The starting design is a nanobody, a single antibody domain that typically binds through the loops CDR1, CDR2 and CDR3. Its target is a carrier domain-containing protein from Microcystis, possibly just one domain of it. At the outset, the prediction cannot place the nanobody on this target with any confidence.

Target sequence: MTPQDPYRIKLNDLIREGISDPAIVLTADLHLEEDLGIDSLDKWELLARIEKEFNISLGWESLQKVDTVRSLYDIVSDALNNL

Starting design: EVQLLESGGGLVQAGDSLRLSCAASGRTDGVRVYGWFRQAPGKEREFVAAILLTFGSTYYADSVKGRFTISRDNAKNTVYLQMNSLKPEDTAIYYCAALTSGVLGLIYNPEYYDYWGQGTQVTVSS

This is the structural model for those sequences.
């Protein structure tokens, strides 16, 4: 079963803002840096945008945990569940 | 080879507004961040504002937050600093800077910025 998580739509929109190639199909297994070109500076900016858009705090430690699109989903889901 | 040219400085009174422009030319396709820094007489260059180009996020020094706005016109390759409610302590030479490195660092630190304009003077009288 793969129910649609409502936060993923918004999160994918934010990730897509950082990708210039419209042909990329965004899937959970893609690596932000290696596959999407979202490097350390971009990841830092992306996390800051996510904090603002979802009104959550992710902390500096979260930057080191972010690698794949799935890892980002998990980090955001955990933060939303701990509100 | 990124060339940056600031303009729009001048002498104003406290409470006035002023808009600075920074025209970027040359090989700007590698720029990751545009920033504004300022240097008052006898002080070190300090961070004012930055705009990150991948997501368009903006960041401000605490002393200017709420009064200054950084923005960018992509078509003109020009960065702006709208300065409202100016105070005498805002008096400084204002520099536009560009960062091309992708290494995570402090966007607040002038040592990470690769290209600099010559600066434009802003003087705020009481």
């Amino acid at each position: 079963m793969t129910p649609q998580d409502p936060y993923r739509i918004k999160l994918n929109d934010l990730i897509r803002e950082g990708i210039s190639d419209p042909a990329i199909v965004l899937t959970a297994d893609l690596h932000l840096e290696e596959d999407l070109g979202i490097d350390s500076l971009d990841k830092w900016e992306l996390l800051a945008r996510i904090e603002k858009e979802f009104n959550i705090s992710l902390g500096w430690e979260s930057l080191q945990k972010v690698d794949t699109v799935r890892s980002l989903y998990d980090i955001v889901s955990d933060a939303l569940n701990n509100l | 080879e990124v060339q940056l040219l600031e303009s729009g400085g001048g002498l104003v009174q406290a409470g006035d507004s002023l808009r600075l422009s920074c025209a970027a030319s040359g090989r700007t396709d590698g720029v990751r961040v545009y920033g504004w820094f300022r240097q008052a007489p006898g002080k070190e260059r300090e961070f004012v504002a930055a705009i990150l180009l991948t997501f368009g996020s903006t960041y401000y020094a605490d002393s200017v937050k709420g009064r200054f706005t950084i923005s960018r016109d992509n078509a003109k390759n020009t960065v702006y600093l709208q300065m409202n409610s100016l105070k005498p302590e805002d008096t400084a030479i204002y520099y536009c800077a560009a960062l091309t490195s992708g290494v995570l660092g402090l966007i607040y630190n002038p040592e990470y910025y690769d290209y600099w304009g010559q600066g434009t003077q802003v003087t705020v009288s009481s």

Every structure and every effect on binding here is a computed estimate, and none has been measured. Residues are numbered sequentially along each chain, not by an antibody scheme. All replacements are in the binder, and each step is compared with the current lead, initially the starting design.

## Step 1: Position 54

Problem: Thr54 lies in CDR2 and has no reliable contacts yet. What does Thr54Ser do?

Solution: It is predicted to weaken binding and is dropped. Serine keeps the hydroxyl and loses a methyl group, but with neither design reliably placed, contacts cannot explain the difference.

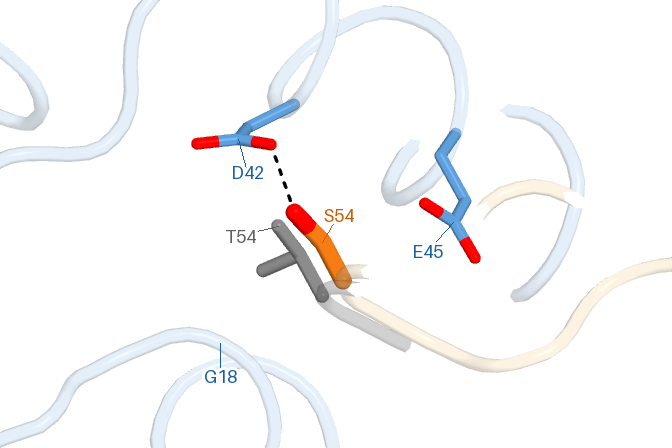
Thr54Ser with target Gly18, Asp42 and Glu45, showing the old side chain in gray, the new in orange and target residues in blue. In every panel, a dashed line is a polar contact in that particular model; the description keeps to bonds found in a majority of the models.

## Step 2: Positions 55 and 104

Problem: Phe55 in CDR2 and Leu104 in CDR3 also lack known partners. How does Phe55Lys + Leu104Met fare?

Solution: The pair comes out behind in the prediction. The binder's placement remains uncertain, and neither the new charge nor the flexible methionine can be singled out.

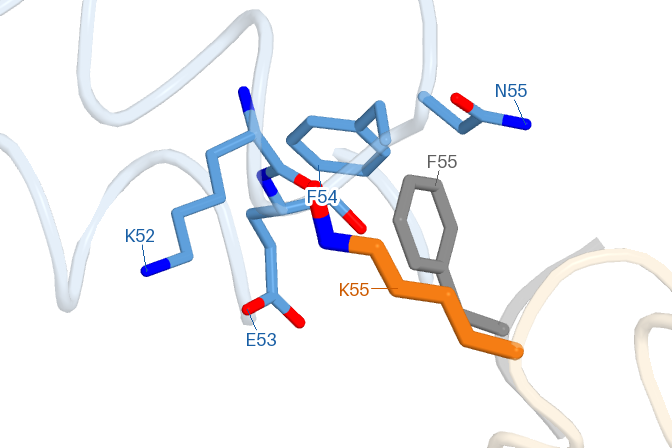
Phe55Lys with target Lys52, Glu53, Phe54 and Asn55.

## Step 3: Position 104

Problem: Leu104 still has no defined contact. What about Leu104Thr, a smaller and more polar side chain?

Solution: This is predicted to strengthen binding and becomes the current lead. The binder now takes a definite position, with Thr104 against target Ser40 and Leu63. A compact, partly polar residue may suit this mixed surface better than leucine.

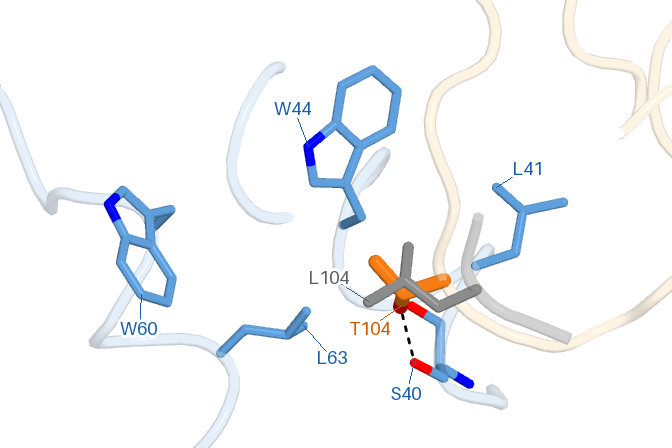
Leu104Thr with target Ser40, Leu41, Trp44, Trp60 and Leu63.

## Step 4: Positions 56 and 103

Problem: Gly56 in CDR2 hydrogen-bonds through its backbone to target Glu45, and Val103 in CDR3 grazes target Leu41. What follows from Gly56Ala + Val103Leu?

Solution: The pair is computed to be strongly unfavorable, and the binder no longer settles in place. Glycine may allow a turn that alanine strains, or leucine may crowd the interface.

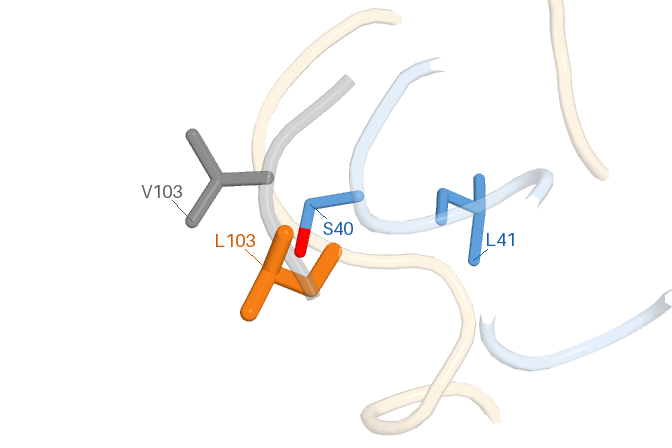
Val103Leu with target Ser40 and Leu41.

## Step 5: Position 55

Problem: Phe55 rests against target Glu17, Gly18, Asp42, Glu45 and Leu46, and its backbone bonds to Glu45. How does Phe55Ile compare?

Solution: It comes out far behind in the prediction, with no dependable docking. Isoleucine is hydrophobic too, but its branched shape probably cannot cover the patch that the flat ring spans.

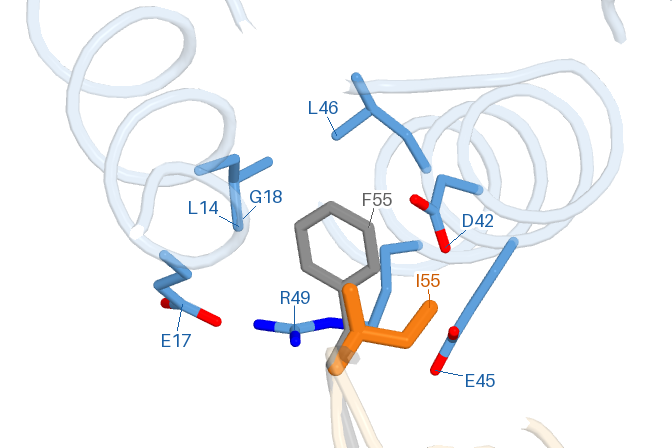
Phe55Ile with target Glu17, Gly18, Asp42, Glu45, Leu46 and Arg49.

## Step 6: Positions 52 and 57

Problem: In CDR2, Leu52 lies against target Trp44 and Glu45, while Ser57 hydrogen-bonds to Glu45 through both side chain and backbone. What does Leu52Phe + Ser57Ala do?

Solution: It is predicted to weaken binding. Phe52 keeps leucine's partners and adds target Leu41, but Ala57 loses the side-chain bond, and binder Tyr59 no longer packs against Trp44. The missing hydroxyl, the larger ring or both may be responsible.

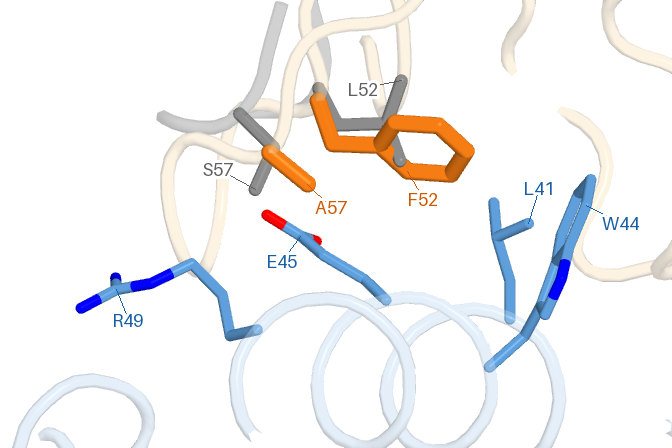
Leu52Phe + Ser57Ala with target Leu41, Trp44, Glu45 and Arg49.

## Step 7: Positions 52 and 57 again

Problem: The current lead retains Leu52 against target Trp44 and Glu45, and Ser57 bonded to Glu45. What happens with Leu52Ser + Ser57Tyr?

Solution: The pair is computed to be very unfavorable, leaving the binder's position unresolved. Serine offers little nonpolar surface to Trp44, and tyrosine may be too long to bond where Ser57 does. Either could account for the loss.

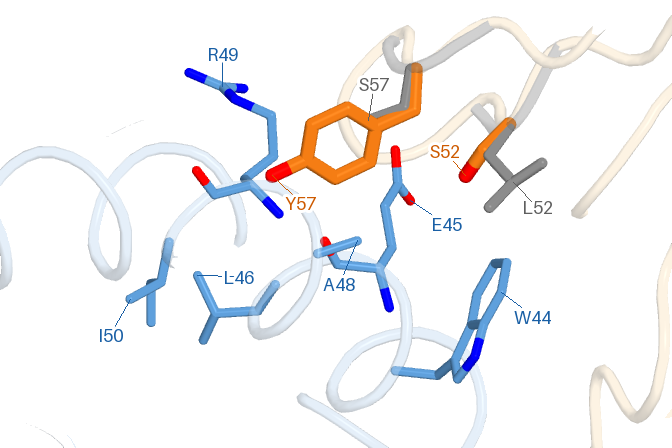
Leu52Ser + Ser57Tyr with target Trp44, Glu45, Ala48 and Arg49.

## Step 8: Position 54 again

Problem: Thr54 now touches target Gly18 and Asp42 and hydrogen-bonds to the latter. What is the effect of Thr54Phe?

Solution: It is predicted to weaken binding greatly, and no reliable complex emerges. A bulky ring with no hydroxyl probably fits poorly beside these acidic residues.

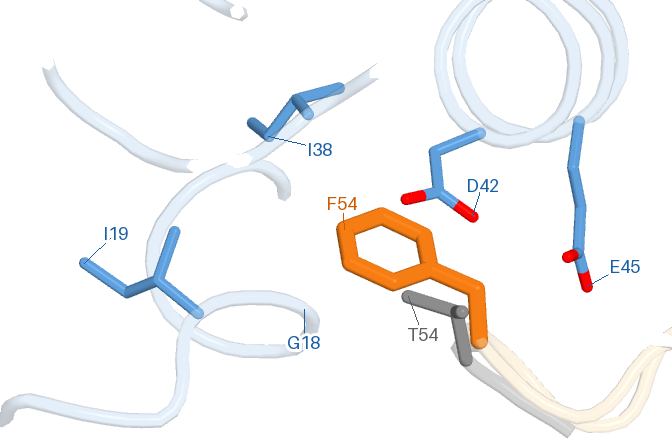
Thr54Phe with target Gly18, Ile19, Ile38, Asp42 and Glu45.

## Step 9: Positions 105 and 106

Problem: Neither Gly105 nor Leu106 in CDR3 holds a consistent contact. How does Gly105Val + Leu106Asn fare?

Solution: It comes out ahead in the prediction and becomes the current lead. Val105 packs against target Ser40 and Trp44, while Asn106 has no lasting partner. Valine plausibly adds nonpolar contact and asparagine may suit an exposed site, but their shares cannot be separated.

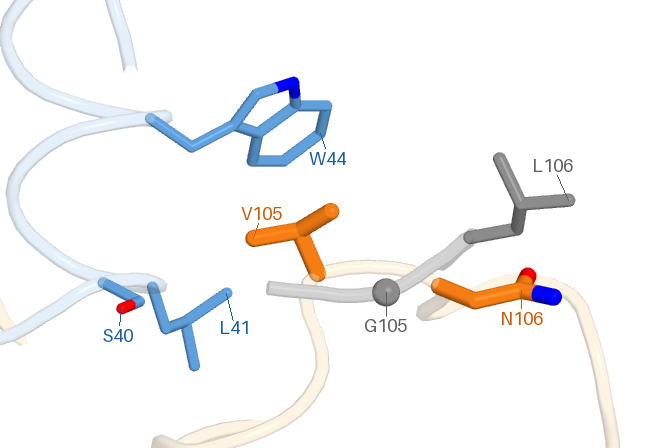
Gly105Val + Leu106Asn with target Ser40, Leu41 and Trp44.

## Step 10: Positions 101 and 104

Problem: In this lead, Ser101 and Thr104 of CDR3 only brush target Leu41. What does Ser101Arg + Thr104Met bring?

Solution: The pair is computed to be unfavorable. Arg101 finds no regular partner, Met104 just reaches target Ser40, and binder Val105 loses its packing against Trp44. The longer side chains may shift the loop.

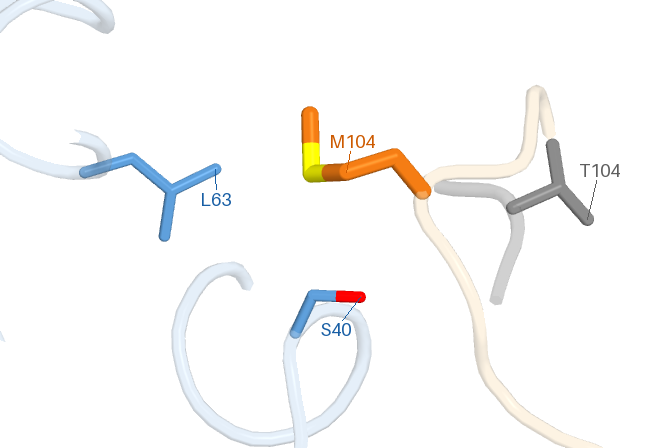
Thr104Met with target Ser40 and Leu63.

## Step 11: Positions 32 and 57

Problem: Arg32 in CDR1 forms salt bridges with target Asp39 and Asp42, and Ser57 bonds to target Glu45. What about Arg32Val + Ser57Lys?

Solution: This comes out far behind in the prediction, and the docking becomes uncertain. Valine cannot pair with the aspartates, and lysine, though opposite in charge to Glu45, may not fit serine's place. Both are plausible causes.

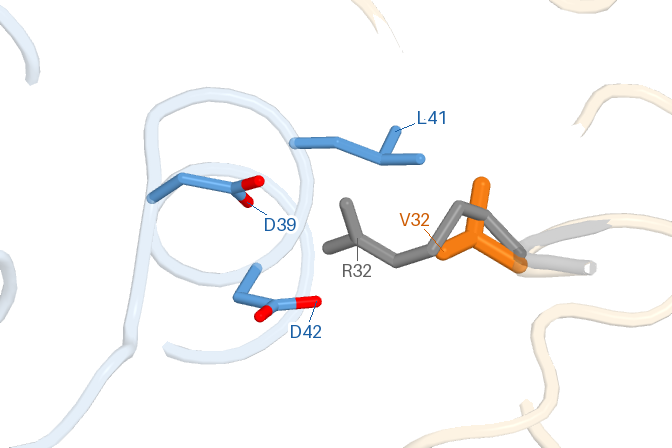
Arg32Val with target Asp39, Leu41 and Asp42.

## Step 12: Positions 33 and 104

Problem: Val33 in CDR1 and Thr104 in CDR3 make only glancing contact with target Leu41. What does Val33Ala + Thr104Asn do?

Solution: It is predicted to strengthen binding and becomes the current lead. Ala33 has no persistent contact, and Asn104 merely skims target Ser40.

The larger changes lie elsewhere. Binder Leu52 gains target Leu41, Phe55 gains target Arg49, and Tyr59 hydrogen-bonds to the backbone of target Trp44, while Thr54 and Phe55 let go of target Asp42. The pair may act indirectly, letting CDR2 settle differently.

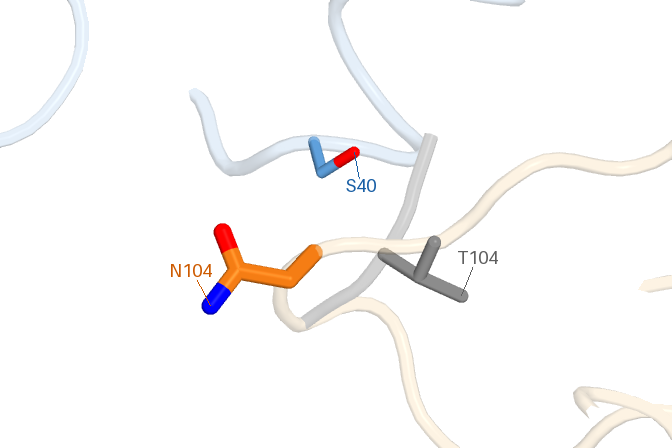
Thr104Asn with target Ser40.

## Step 13: Positions 29 and 31

Problem: Asp29 and Val31 in CDR1 have no regular contact with the target. What comes of Asp29Phe + Val31Ile?

Solution: Predicted binding is about the same, so the current lead stays. Neither new residue engages the target, so the added hydrophobic surface seems to go unused.

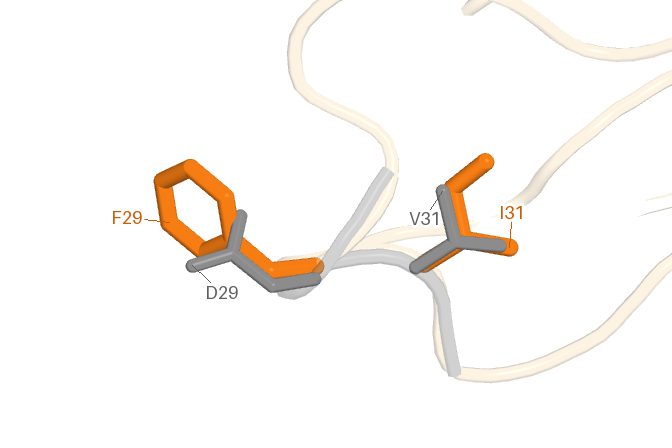
Asp29Phe + Val31Ile, with no target residue near enough to draw.

## Step 14: Position 107

Problem: Ile107 in CDR3 leans on target Trp44. How does Ile107Asn compare?

Solution: It is computed to be highly unfavorable, with no trustworthy placement of the binder. A polar amide is probably a poor substitute for a hydrocarbon side chain against the tryptophan ring.

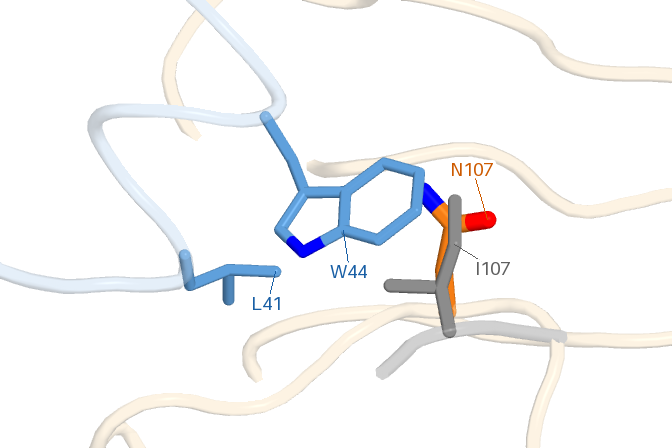
Ile107Asn with target Leu41 and Trp44.

## Step 15: Position 31

Problem: Val31 has no consistent partner on the target. What does Val31Ile do alone?

Solution: The prediction comes out roughly level, and valine stays. Ile31 is equally unengaged, so its extra carbon probably has nothing to pack against.

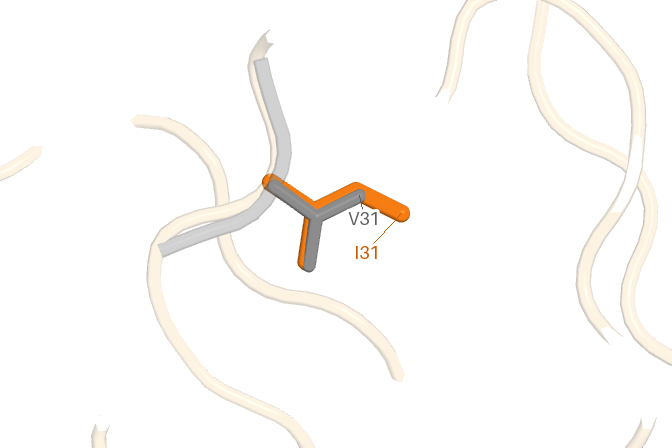
Val31Ile, with no target residue within drawing range.

## Step 16: Positions 53 and 59

Problem: In CDR2, Leu53 grazes target Glu45, while Tyr59 packs against target Trp44 and Ala48 and hydrogen-bonds to their backbone. What follows from Leu53Met + Tyr59Asp?

Solution: The pair is predicted to weaken binding sharply. Met53 still grazes Glu45, but Asp59 loses hold of the target. Binder Val105 gives up its backbone bonds to target Ser40 and Trp44, and Phe55 leaves target Arg49, although Thr54 and Phe55 regain target Asp42.

Trading tyrosine for a short acid near an acidic surface is the likelier cause, though that replacement is not tested alone.

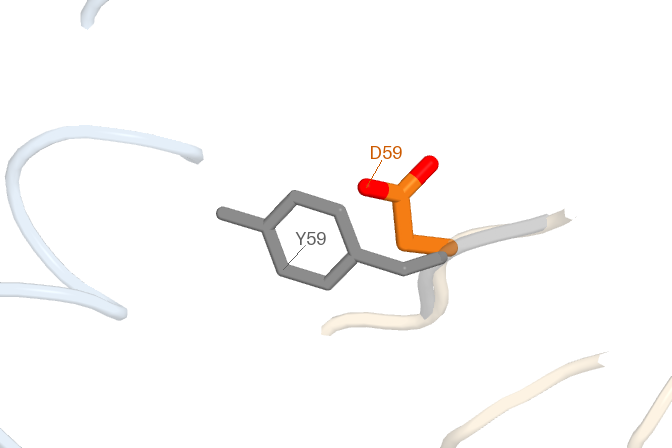
Tyr59Asp, with no target residue close enough to show.

## Step 17: Position 107 again

Problem: Ile107 remains against target Trp44. How does an aromatic replacement, Ile107Tyr, fare?

Solution: It comes out far behind in the prediction, and the binder lacks a settled position. Aromatic rings can stack, but this one may be too large or too polar for the space.

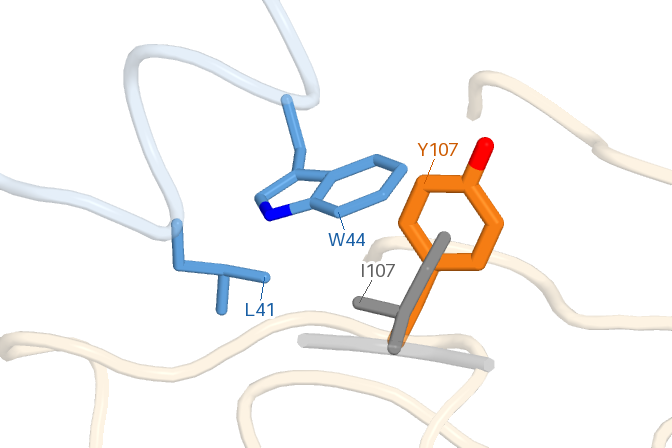
Ile107Tyr with target Leu41 and Trp44.

## Step 18: Leucine at 107

Problem: What about Ile107Leu, which changes the branching of the side chain touching target Trp44?

Solution: It is computed to be roughly neutral, and isoleucine stays. Leu107 also packs against Trp44. Together with asparagine and tyrosine, this suggests that the site needs a medium-sized aliphatic residue, with branching less important.

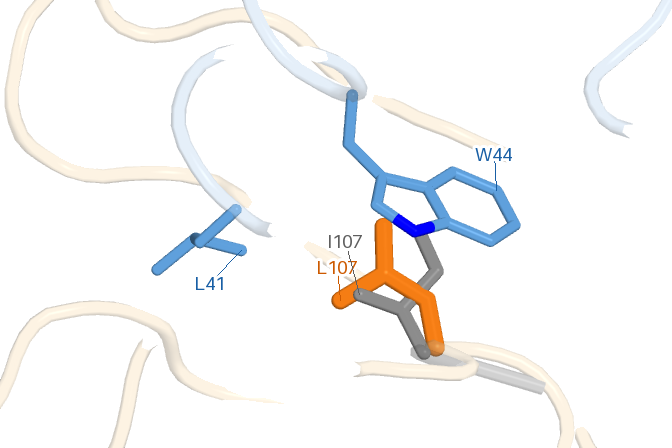
Ile107Leu with target Leu41 and Trp44.

## Step 19: Positions 32 and 54

Problem: Arg32 pairs with target Asp39 and Asp42 and rests on Leu41, while the backbone of Thr54 bonds to target Glu45. What does Arg32Leu + Thr54Tyr do?

Solution: It is predicted to weaken binding severely, leaving no credible docking. Leucine cannot form the salt bridges, and tyrosine adds bulk where phenylalanine already fares poorly. Either could be enough.

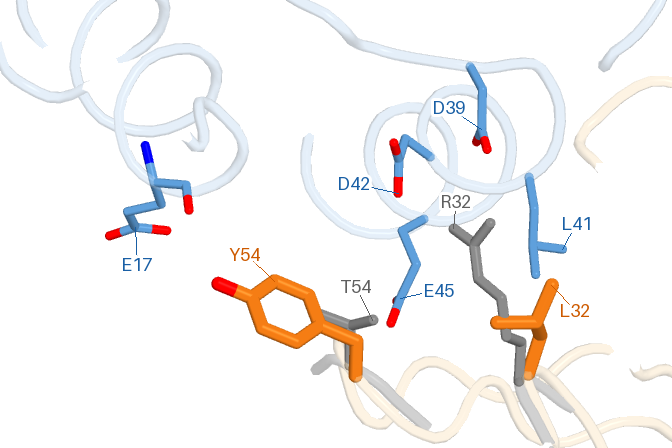
Arg32Leu + Thr54Tyr with target Glu17, Asp39, Leu41, Asp42 and Glu45.

## The resulting design

The best design is the lead from step 12, which differs from the start by Val33Ala + Leu104Asn + Gly105Val + Leu106Asn. It comes out far ahead of the start in the prediction, although its modelled interface is only moderately confident.

Final design: EVQLLESGGGLVQAGDSLRLSCAASGRTDGVRAYGWFRQAPGKEREFVAAILLTFGSTYYADSVKGRFTISRDNAKNTVYLQMNSLKPEDTAIYYCAALTSGVNVNIYNPEYYDYWGQGTQVTVSS

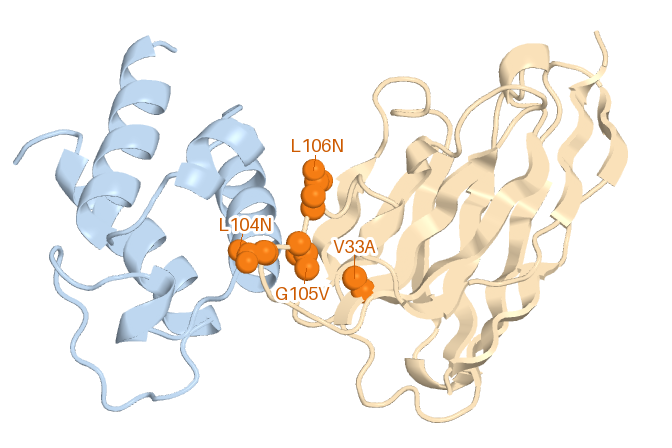
The whole final complex, with the target in pale blue, the binder in pale orange and the changed side chains as orange spheres.

## What this target wants

The predictions favor a binder that grips the target's helical stretch from Ser40 to Arg49, surrounding Trp44 with nonpolar surface and giving the nearby acids polar partners. Binder Leu52, Tyr59, Ile107 and Tyr108 all pack against Trp44. Position 107 takes isoleucine or leucine, and the tyrosine at 59 also bonds to the backbone of target Trp44 and Ala48.

On the acidic side, the predictions favor arginine at binder position 32 for target Asp39 and Asp42, and serine at 57 for target Glu45, though both are replaced only in pairs. Binder Thr54 and Phe55 add backbone bonds to Glu45, and the ring of Phe55 spreads over target Glu17, Glu45 and Arg49.

In CDR3, Gly102 bonds backbone to backbone with target Ser40 and Leu41, and Val105 bonds through its backbone to Ser40 and Trp44. A compact polar residue is favored at 104, while the changes tried at 29 and 31 matter little.

The predictions argue against an aromatic ring at 54, isoleucine at 55, and asparagine or tyrosine at 107. With less certainty, they also discourage removing Arg32, Leu52, Gly56, Ser57 or Tyr59.